The target is subunit IIB of a PTS sugar transporter from Actinomycetota, or possibly one domain of it. The site is a largely helical surface with neighboring strand and loop residues, and the binder is a 120-residue nanobody. Every structure and binding outcome here is a computational prediction, and none comes from an assay.

Target sequence: MKIIAVCGMGIGTSVLLKMNAEKVLETLGVSAEVQAADISKAKVDGPSADIILTTPELVYQLEKMPGKIVAIDHVFDLVEIREKLSAALS

Starting nanobody: DVQLVESGGGLVQAGGSLGLSCAASGTIPSINYVGWYRQAPGKQREMVATSLDDGGINYADSAKGRFTISRDNAKNTVYLQMNSLKPEDTAVYYCNYIEIYPDYTAKEYWGQGTQVTVSS

Co-folded model of the target and the binder:
């Protein structure tokens, strides 16, 4: 399973989203590769991803990707990330 | 390695104020994120405030309008000013630093915590 984490604030914030997604996946017992990306890389690699974790302002640029688009309002909110990733994985 | 030391906790009456500080020792990388989290007895640790090195500041809904996060990069110190304190703000407050490396990995540091107790 491949997940792309992309945030509009830049690559550093995308790395934070990746880190928090990895923490959540560990608690869910799910094995997945999470890659941080900027929007340009996410557009290139997105067709190969099962899930794209993003932020609301980027959804419209990614909405045609074949995988599931999951919008995270607060990248530091592990409860939000867990709820939304669990729903996407089910 | 980065070491974090919180200070400023204590006992305060409802409606009062406290200023927390967190001093980071060691080399601070050019890309870092800092935050304050809290954990009340029997609850999960929750975000209170974060400050991103690109200028982004986020607050939990329970903290908006009452708490202010700030940074002094010259002193490698992050602050949390807490005003209009309520008994439900009682918790151990932790500071958090996250280093971002060029290989897109991150290393996370936590302080030991400082107790804040708000009496009614």
């Amino acid at each position: 399973m491949k997940i792309i984490a992309v945030c509009g604030m830049g690559i550093g914030t995308s790395v934070l989203l990746k880190m928090n997604a990895e923490k959540v996946l560990e608690t869910l017992g799910v094995s997945a590769e999470v890659q941080a990306a900027d929007i340009s890389k996410a557009k290139v690699d997105g067709p190969s991803a099962d899930i794209i974790l993003t932020t609301p302002e980027l959804v419209y640029q990614l909405e045609k990707m074949p995988g599931k688009i999951v919008a995270i309002d607060h990248v530091f909110d592990l409860v939000e990330i867990r709820e939304k990733l669990s729903a996407a994985l089910s | 390695d980065v070491q974090l030391v919180e200070s400023g906790g204590g006992l305060v009456q409802a409606g009062g104020s406290l200023g927390l500080s967190c001093a980071a020792s060691g080399t601070i990388p050019s890309i870092n994120y800092v935050g304050w989290y809290r954990q009340a007895p029997g609850k999960q640790r929750e975000m209170v405030a974060t400050s991103l090195d690109d200028g982004g500041i986020n607050y939990a809904d329970s903290a908006k309008g009452r708490f202010t996060i700030s940074r002094d990069n010259a002193k490698n110190t992050v602050y949390l000013q807490m005003n209009s304190l309520k008994p439900e703000d009682t918790a151990v407050y932790y500071c958090n630093y996250i280093e971002i490396y060029p290989d897109y990995t991150a290393k996370e540091y936590w302080g030991q915590g400082t107790q804040v107790t708000v009496s009614s």

Numbering runs sequentially along each chain, with no antibody scheme. At the start, the nanobody's Tyr33 in CDR1 rests against target Leu16, while its framework Met47 and CDR2 Thr50 meet target Phe76. From CDR3, Ile98, Ile100 and Tyr104 cover the target's Ile11, Gly12, Val15 and Met19, and Glu108 pairs with target Lys23. Each variant is compared with the baseline, the best design so far. All replacements are in the nanobody.

Before Tyr33 to Val, Ile98 to Ala and Ala106 to Gly go on the order sheet together, do they hurt predicted binding?

Prediction: Yes, binding suffers. The original side chains touch target Leu16, touch Met19, and graze Val15 and Met19, respectively. The variant has no reliable placement. Shrinking all three may remove too much nonpolar surface, but no single replacement can be blamed.

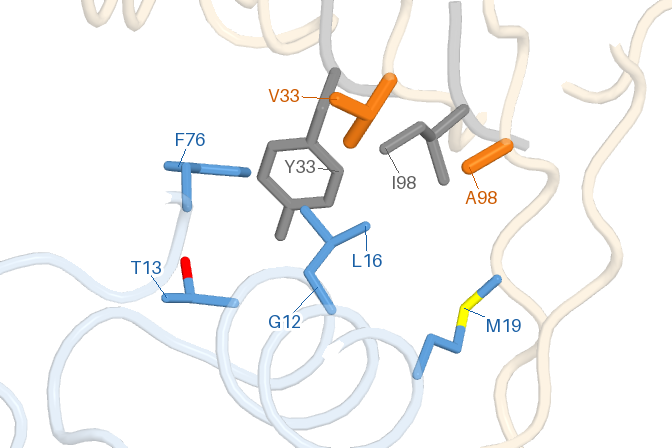
Tyr33 to Val and Ile98 to Ala near target Leu16 and Met19, with old side chains gray, new ones orange and target residues blue. These views use one predicted model apiece and draw its polar contacts as dashes; the discussion ignores those that don't recur across predictions.

Which direction does predicted affinity move with Glu108 to Thr?

Prediction: Downward. Glu108 forms a salt bridge with target Lys23, which short, uncharged threonine cannot reproduce. The variant's position is uncertain, so the lost charge pair is an inferred cause.

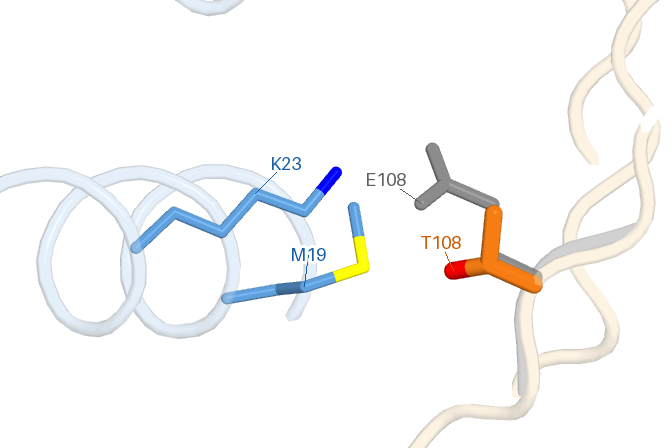
Glu108 to Thr, laid onto the earlier pose, beside target Met19 and Lys23.

Would Tyr33 to His help or hurt the modelled interaction?

Prediction: Neither, really. Histidine keeps the contact with target Leu16 and adds Gly12, hydrogen bonding to its backbone. Nanobody Asp54 and Tyr104 also pick up target Met9 and Ala36. The cost of burying a polar ring may offset these gains, and Tyr33 stays.

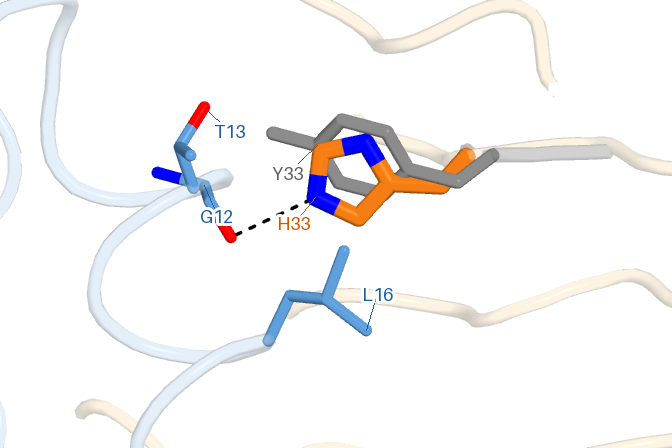
Tyr33 to His beside target Gly12, Thr13 and Leu16.

Does Ile100 to Val do anything to predicted binding at all?

Prediction: Yes, it weakens it. Isoleucine lies over target Gly12 and Val15, whereas the valine variant settles into no dependable pose. Valine is just one carbon smaller, which suggests a close fit here.

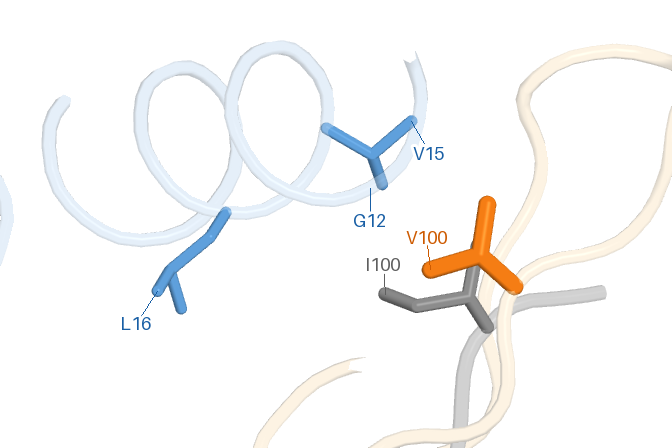
Ile100 to Val near target Gly12, Val15 and Leu16.

Will the target be bound less tightly in the model after Tyr33 to Trp?

Prediction: No, about equally tightly. Tryptophan spreads beyond target Leu16 to Gly12, Thr13 and Val15, and hydrogen bonds to the Gly12 backbone. As with histidine, extra contacts bring no clear benefit, so the baseline is unchanged.

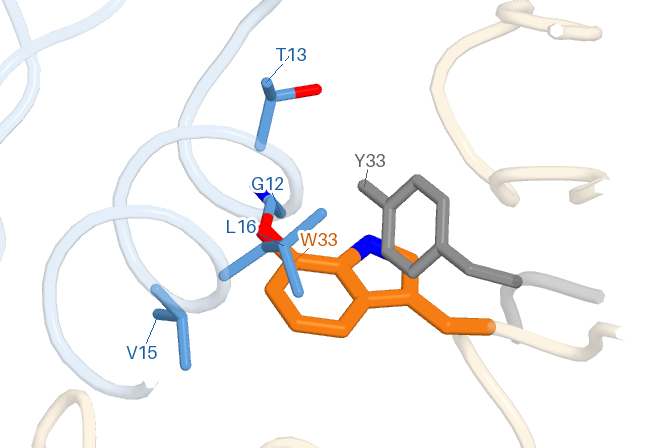
Tyr33 to Trp among target Gly12, Thr13, Val15 and Leu16.

Up, down or flat: how does Ile98 to Phe affect predicted binding?

Prediction: Down. Ile98 leans against target Met19, and with phenylalanine the complex cannot be placed with confidence. Both side chains are hydrophobic, so the trouble may be the ring's bulk and rigid shape.

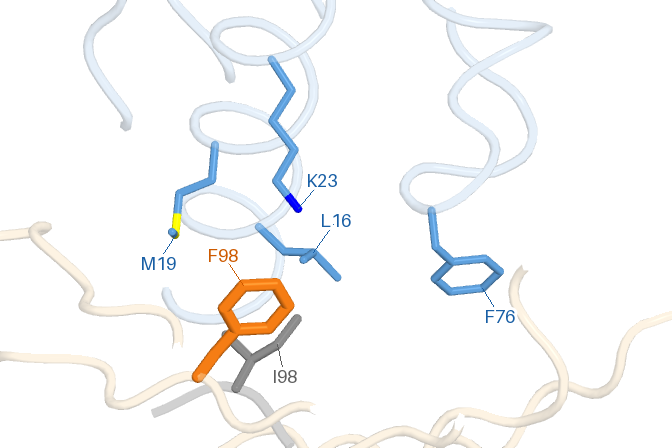
Ile98 to Phe near target Leu16, Met19, Lys23 and Phe76.

Before ordering Tyr33 to Phe, should we expect it to hurt binding?

Prediction: No, it actually helps. Without the hydroxyl, the ring touches target Gly12 and Thr13 as well as Leu16. A wholly nonpolar ring can probably settle against this helix without the cost of stripping water from a polar group. Phe33 joins the baseline.

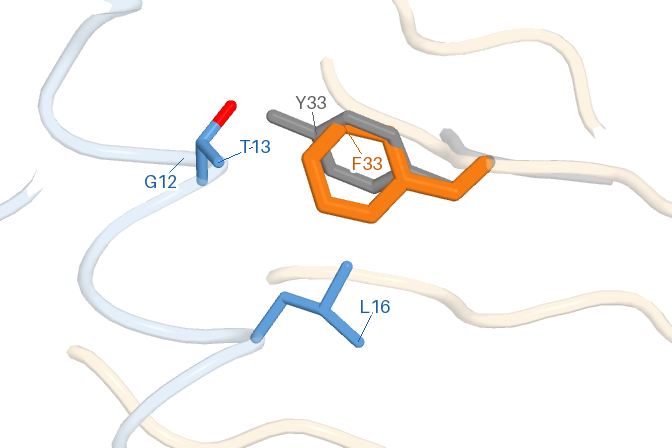
Tyr33 to Phe beside target Gly12, Thr13 and Leu16.

Where does predicted affinity go with Phe33 to Leu, Asp54 to Asn and Asn58 to Tyr combined?

Prediction: It stays roughly put. Leu33 keeps target Gly12 and Leu16 but lets go of Thr13. In CDR2, Asn54 hydrogen bonds to the backbone of target Met9, which aspartate only brushed, and Tyr58 retains the Phe76 contact. Nanobody Tyr104 loses a backbone hydrogen bond to target Lys18. Gains and losses may cancel, and none of the replacements is kept.

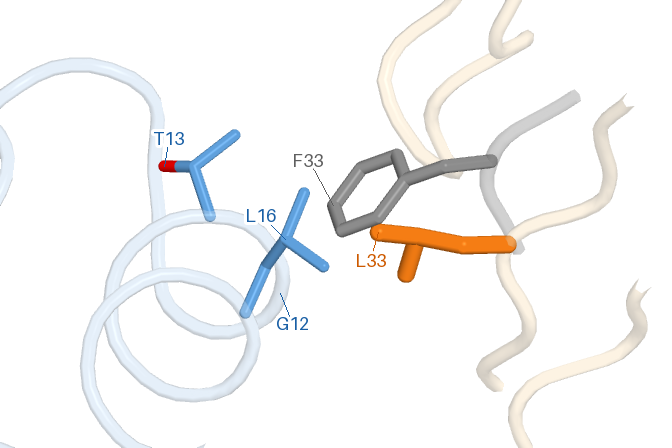
Phe33 to Leu beside target Gly12, Thr13 and Leu16.

Would Ile100 to Leu help or hurt the computed interaction?

Prediction: Hurt, and badly. Ile100 touches target Val15 in this baseline, and the leucine variant yields no trustworthy arrangement. The two residues are isomers, so the position of the branch seems to matter.

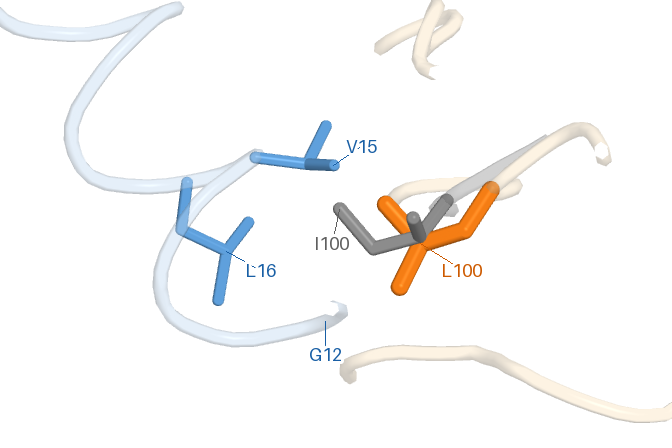
Ile100 to Leu near target Gly12, Val15 and Leu16.

Does Asn58 to Trp make any difference to predicted binding?

Prediction: Yes, it strengthens it. Asparagine meets only target Phe76, while tryptophan also reaches Met9 and Thr13. Nanobody Phe33 now touches Phe76 too. The broad indole ring plausibly completes an aromatic cluster around that target residue. Trp58 is carried forward alongside Phe33.

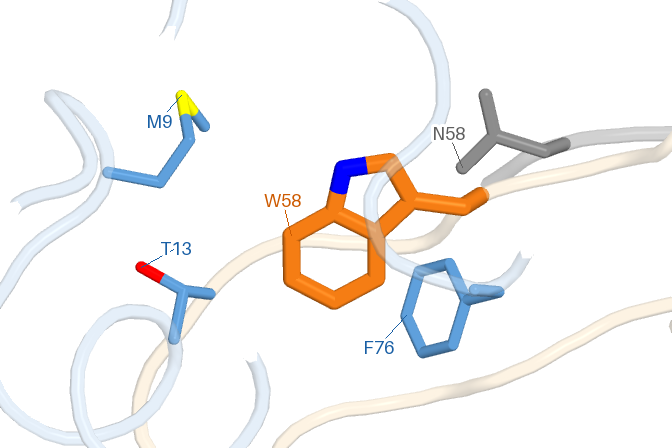
Asn58 to Trp with target Met9, Thr13 and Phe76.

Is the target expected to be held less tightly after Gly56 to Glu?

Prediction: Yes, less tightly. Gly56 in CDR2 has no lasting target contact. Glutamate reaches target Met9, but nanobody Phe33 loses Phe76 and Trp58 loses Thr13. A charge beside methionine offers little, and giving up glycine may strain the loop.

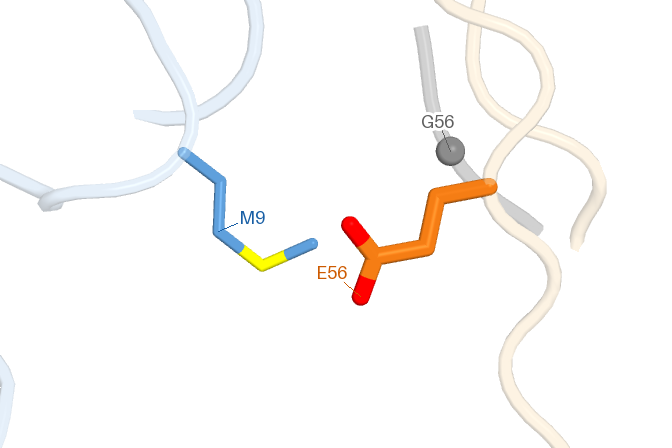
Gly56 to Glu beside target Met9.

Up, down or flat: what does Tyr104 to Trp do to modelled binding?

Prediction: Down. Tryptophan keeps target Ile11, Val15 and Ala36 and extends to the loop residues Ala37 and Asp38. However, the backbone hydrogen bond to target Lys18 disappears, and nanobody Ala106 comes off Met19. The larger ring may push CDR3 out of position.

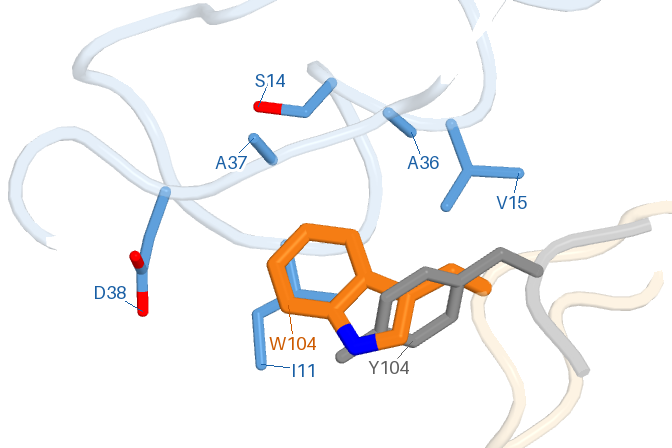
Tyr104 to Trp with target Ile11, Val15, Ala36, Ala37 and Asp38.

Before Ile100 to Leu goes on the order sheet, now with Trp58 present, does it hurt predicted binding?

Prediction: Yes, binding suffers. This time the variant does find a pose, with leucine touching target Gly12 as well as the Val15 that isoleucine meets. Those contacts do not explain the decline, though it agrees with the earlier leucine result.

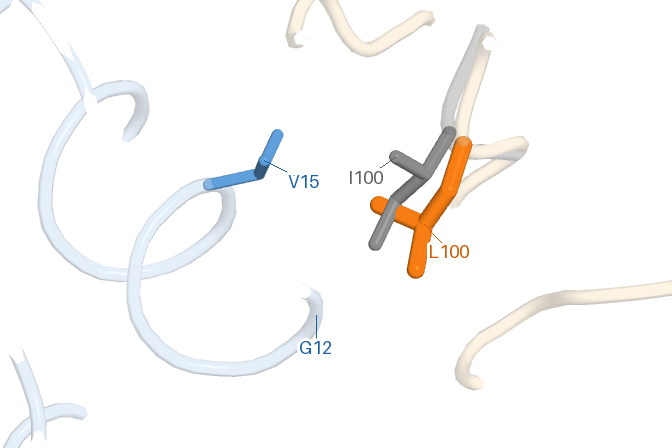
Ile100 to Leu beside target Gly12 and Val15.

Which way does computed affinity move with Glu108 to Ala?

Prediction: Sharply downward. Glutamate lies along target Met19 and forms the salt bridge with Lys23. Alanine has neither the reach nor the charge, and the variant has no convincing pose. Together with the threonine result, this points to the charge pair as an anchor.

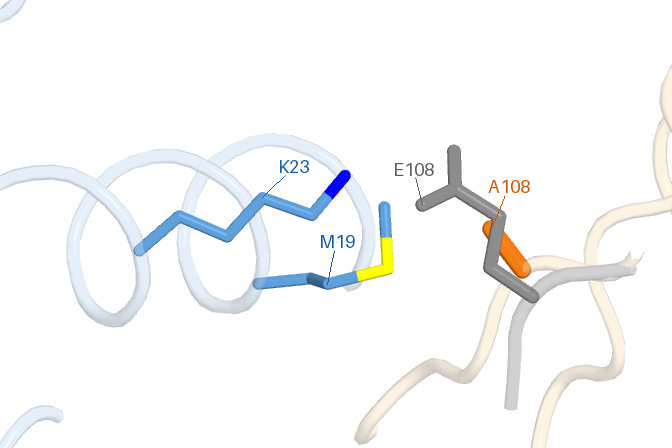
Glu108 to Ala, laid onto the earlier pose, beside target Met19 and Lys23.

Would Ile31 to Phe help or hurt predicted binding?

Prediction: Hurt. Neither side chain at this CDR1 position touches the target consistently, yet nanobody Trp58 loses target Thr13. The effect is presumably indirect, and the contacts leave its cause unclear.

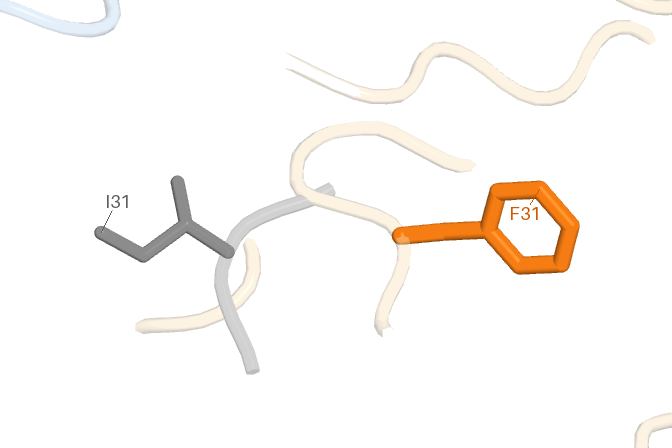
Ile31 to Phe, with the old binder laid onto the new pose and no target residue close enough to draw.

Does Phe33 to Tyr, restoring the original residue, do anything to modelled binding?

Prediction: Yes, it weakens it greatly. Tyrosine hydrogen bonds to target Thr13 and to the backbone at Gly12 and Thr13, but gives up Phe76. Elsewhere, nanobody Trp58 loses Thr13, Ala106 loses Met19, and Tyr104 loses its bond to Lys18. Accommodating the hydroxyl appears to shift the interface, at a cost that the new hydrogen bonds and fresh CDR2 contacts do not repay.

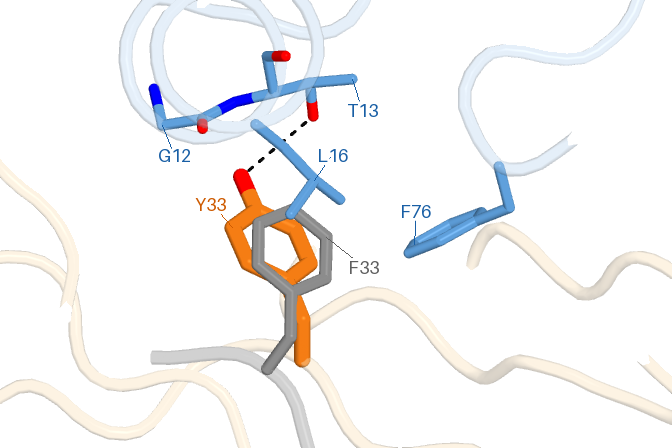
Phe33 to Tyr among target Gly12, Thr13, Leu16 and Phe76.

Will the modelled grip be looser after Phe33 to Glu, Thr50 to Phe and Ile100 to Met?

Prediction: Yes, much looser. Glu33 retains only target Gly12, abandoning Thr13, Leu16 and Phe76. Phe50 adds Leu16 to its Phe76 contact, and Met100 adds Gly12 to Val15, while nanobody Tyr104 loses its bond to Lys18. A charge in the nonpolar center is a likely culprit, but the three effects cannot be separated.

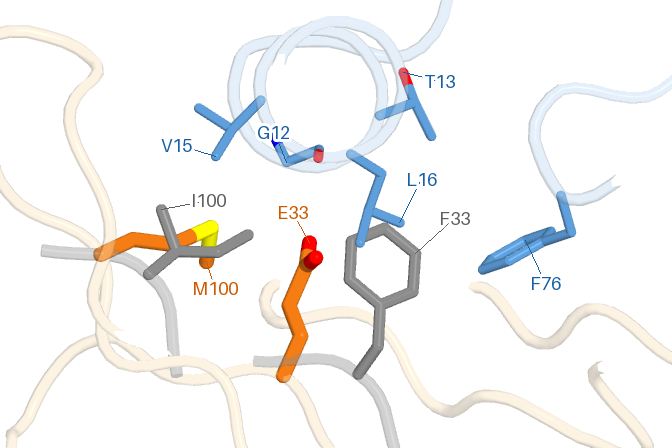
Phe33 to Glu and Ile100 to Met near target Gly12, Thr13, Val15, Leu16 and Phe76.

Up, down or flat: how do Asp53 to Asn, Tyr104 to Trp and Ala106 to Gly together affect predicted binding?

Prediction: Up. Trp104 gives up the bond to target Lys18 but adds Ser14, Ala37 and Asp38 to Ile11, Val15 and Ala36. Nanobody Ile100 gains Ile11, although Glu108 leaves Met19. Gly106 only skims Val15 and Met19, where alanine sat against Met19, and position 53 makes no regular contact in either form.

Since Trp104 alone is unfavorable, its companions seem to matter. Glycine may let CDR3 bend around the larger ring, but a contribution from Asn53 cannot be excluded. All three enter the baseline.

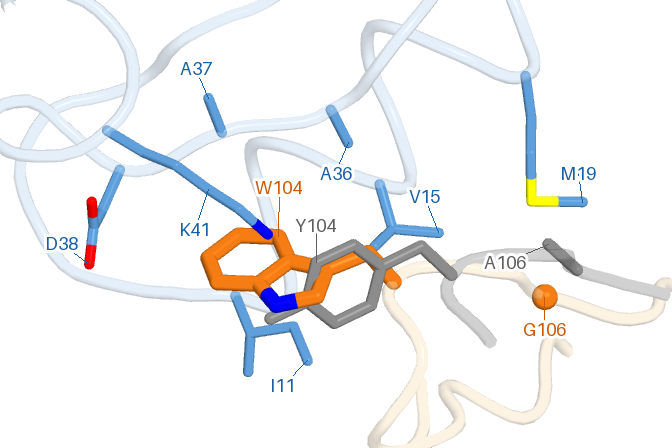
Tyr104 to Trp and Ala106 to Gly with target Ile11, Val15, Met19, Ala36, Ala37 and Asp38.

Before ordering Thr50 to Ser, Gly56 to Glu and Ile100 to Leu together, should we expect them to hurt binding?

Prediction: Yes, binding suffers severely. Ser50 loosens the contact with target Phe76, Glu56 again reaches Met9, and Leu100 keeps Gly12 and Val15 but drops Ile11. Nanobody Phe33 loses Gly12 and Thr13, and Trp58 also loses Thr13. Glu56 and Leu100 are each unfavorable alone, so the share due to Ser50 is unknown.

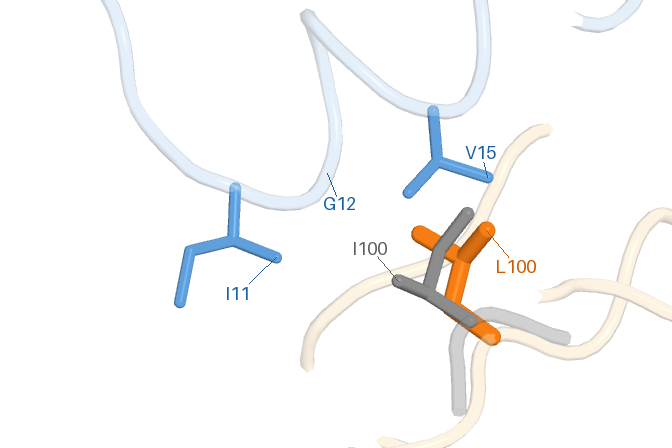
Ile100 to Leu beside target Ile11, Gly12 and Val15.

The best design overall carries Tyr33 to Phe, Asp53 to Asn, Asn58 to Trp, Tyr104 to Trp and Ala106 to Gly. It is predicted to bind far better than the starting nanobody, with moderate confidence in the modelled interface.

Final nanobody: DVQLVESGGGLVQAGGSLGLSCAASGTIPSINFVGWYRQAPGKQREMVATSLNDGGIWYADSAKGRFTISRDNAKNTVYLQMNSLKPEDTAVYYCNYIEIYPDWTGKEYWGQGTQVTVSS

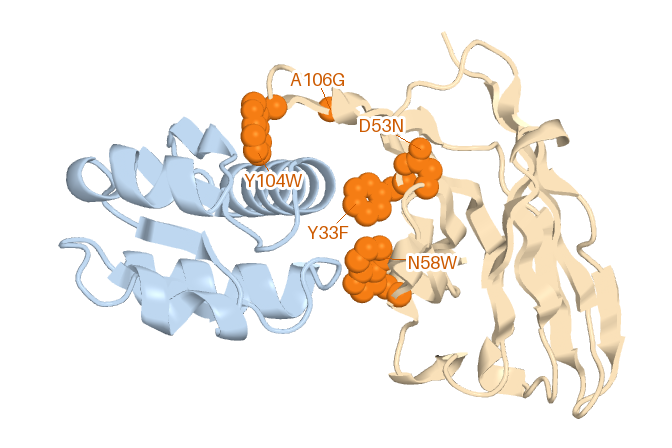
The final complex, with the target pale blue, the binder pale orange and side chains that differ from the start as orange spheres.

For this target, the predictions favor a close-fitting nonpolar surface with a charge pair alongside. Nanobody position 33 does best with phenylalanine, against target Gly12, Thr13, Leu16 and Phe76. Tryptophan at 58 also covers Thr13 and Phe76, with Met47 and Thr50 meeting the same target ring.

In CDR3, the predictions favor isoleucine at 98 against target Met19, isoleucine at 100 over Ile11, Gly12 and Val15, and glutamate at 108 opposite Lys23. Tryptophan at 104 spans from the target's helix to its Ala36 to Asp38 stretch, but is favored only when accompanied by Asn53 and Gly106.

They argue against a hydroxyl on the ring at 33, phenylalanine at 31 or 98, glutamate at 56, a small neutral residue at 108, and even conservative replacements at 100. Added contacts and hydrogen bonds are a poor guide here unless the surrounding fit survives.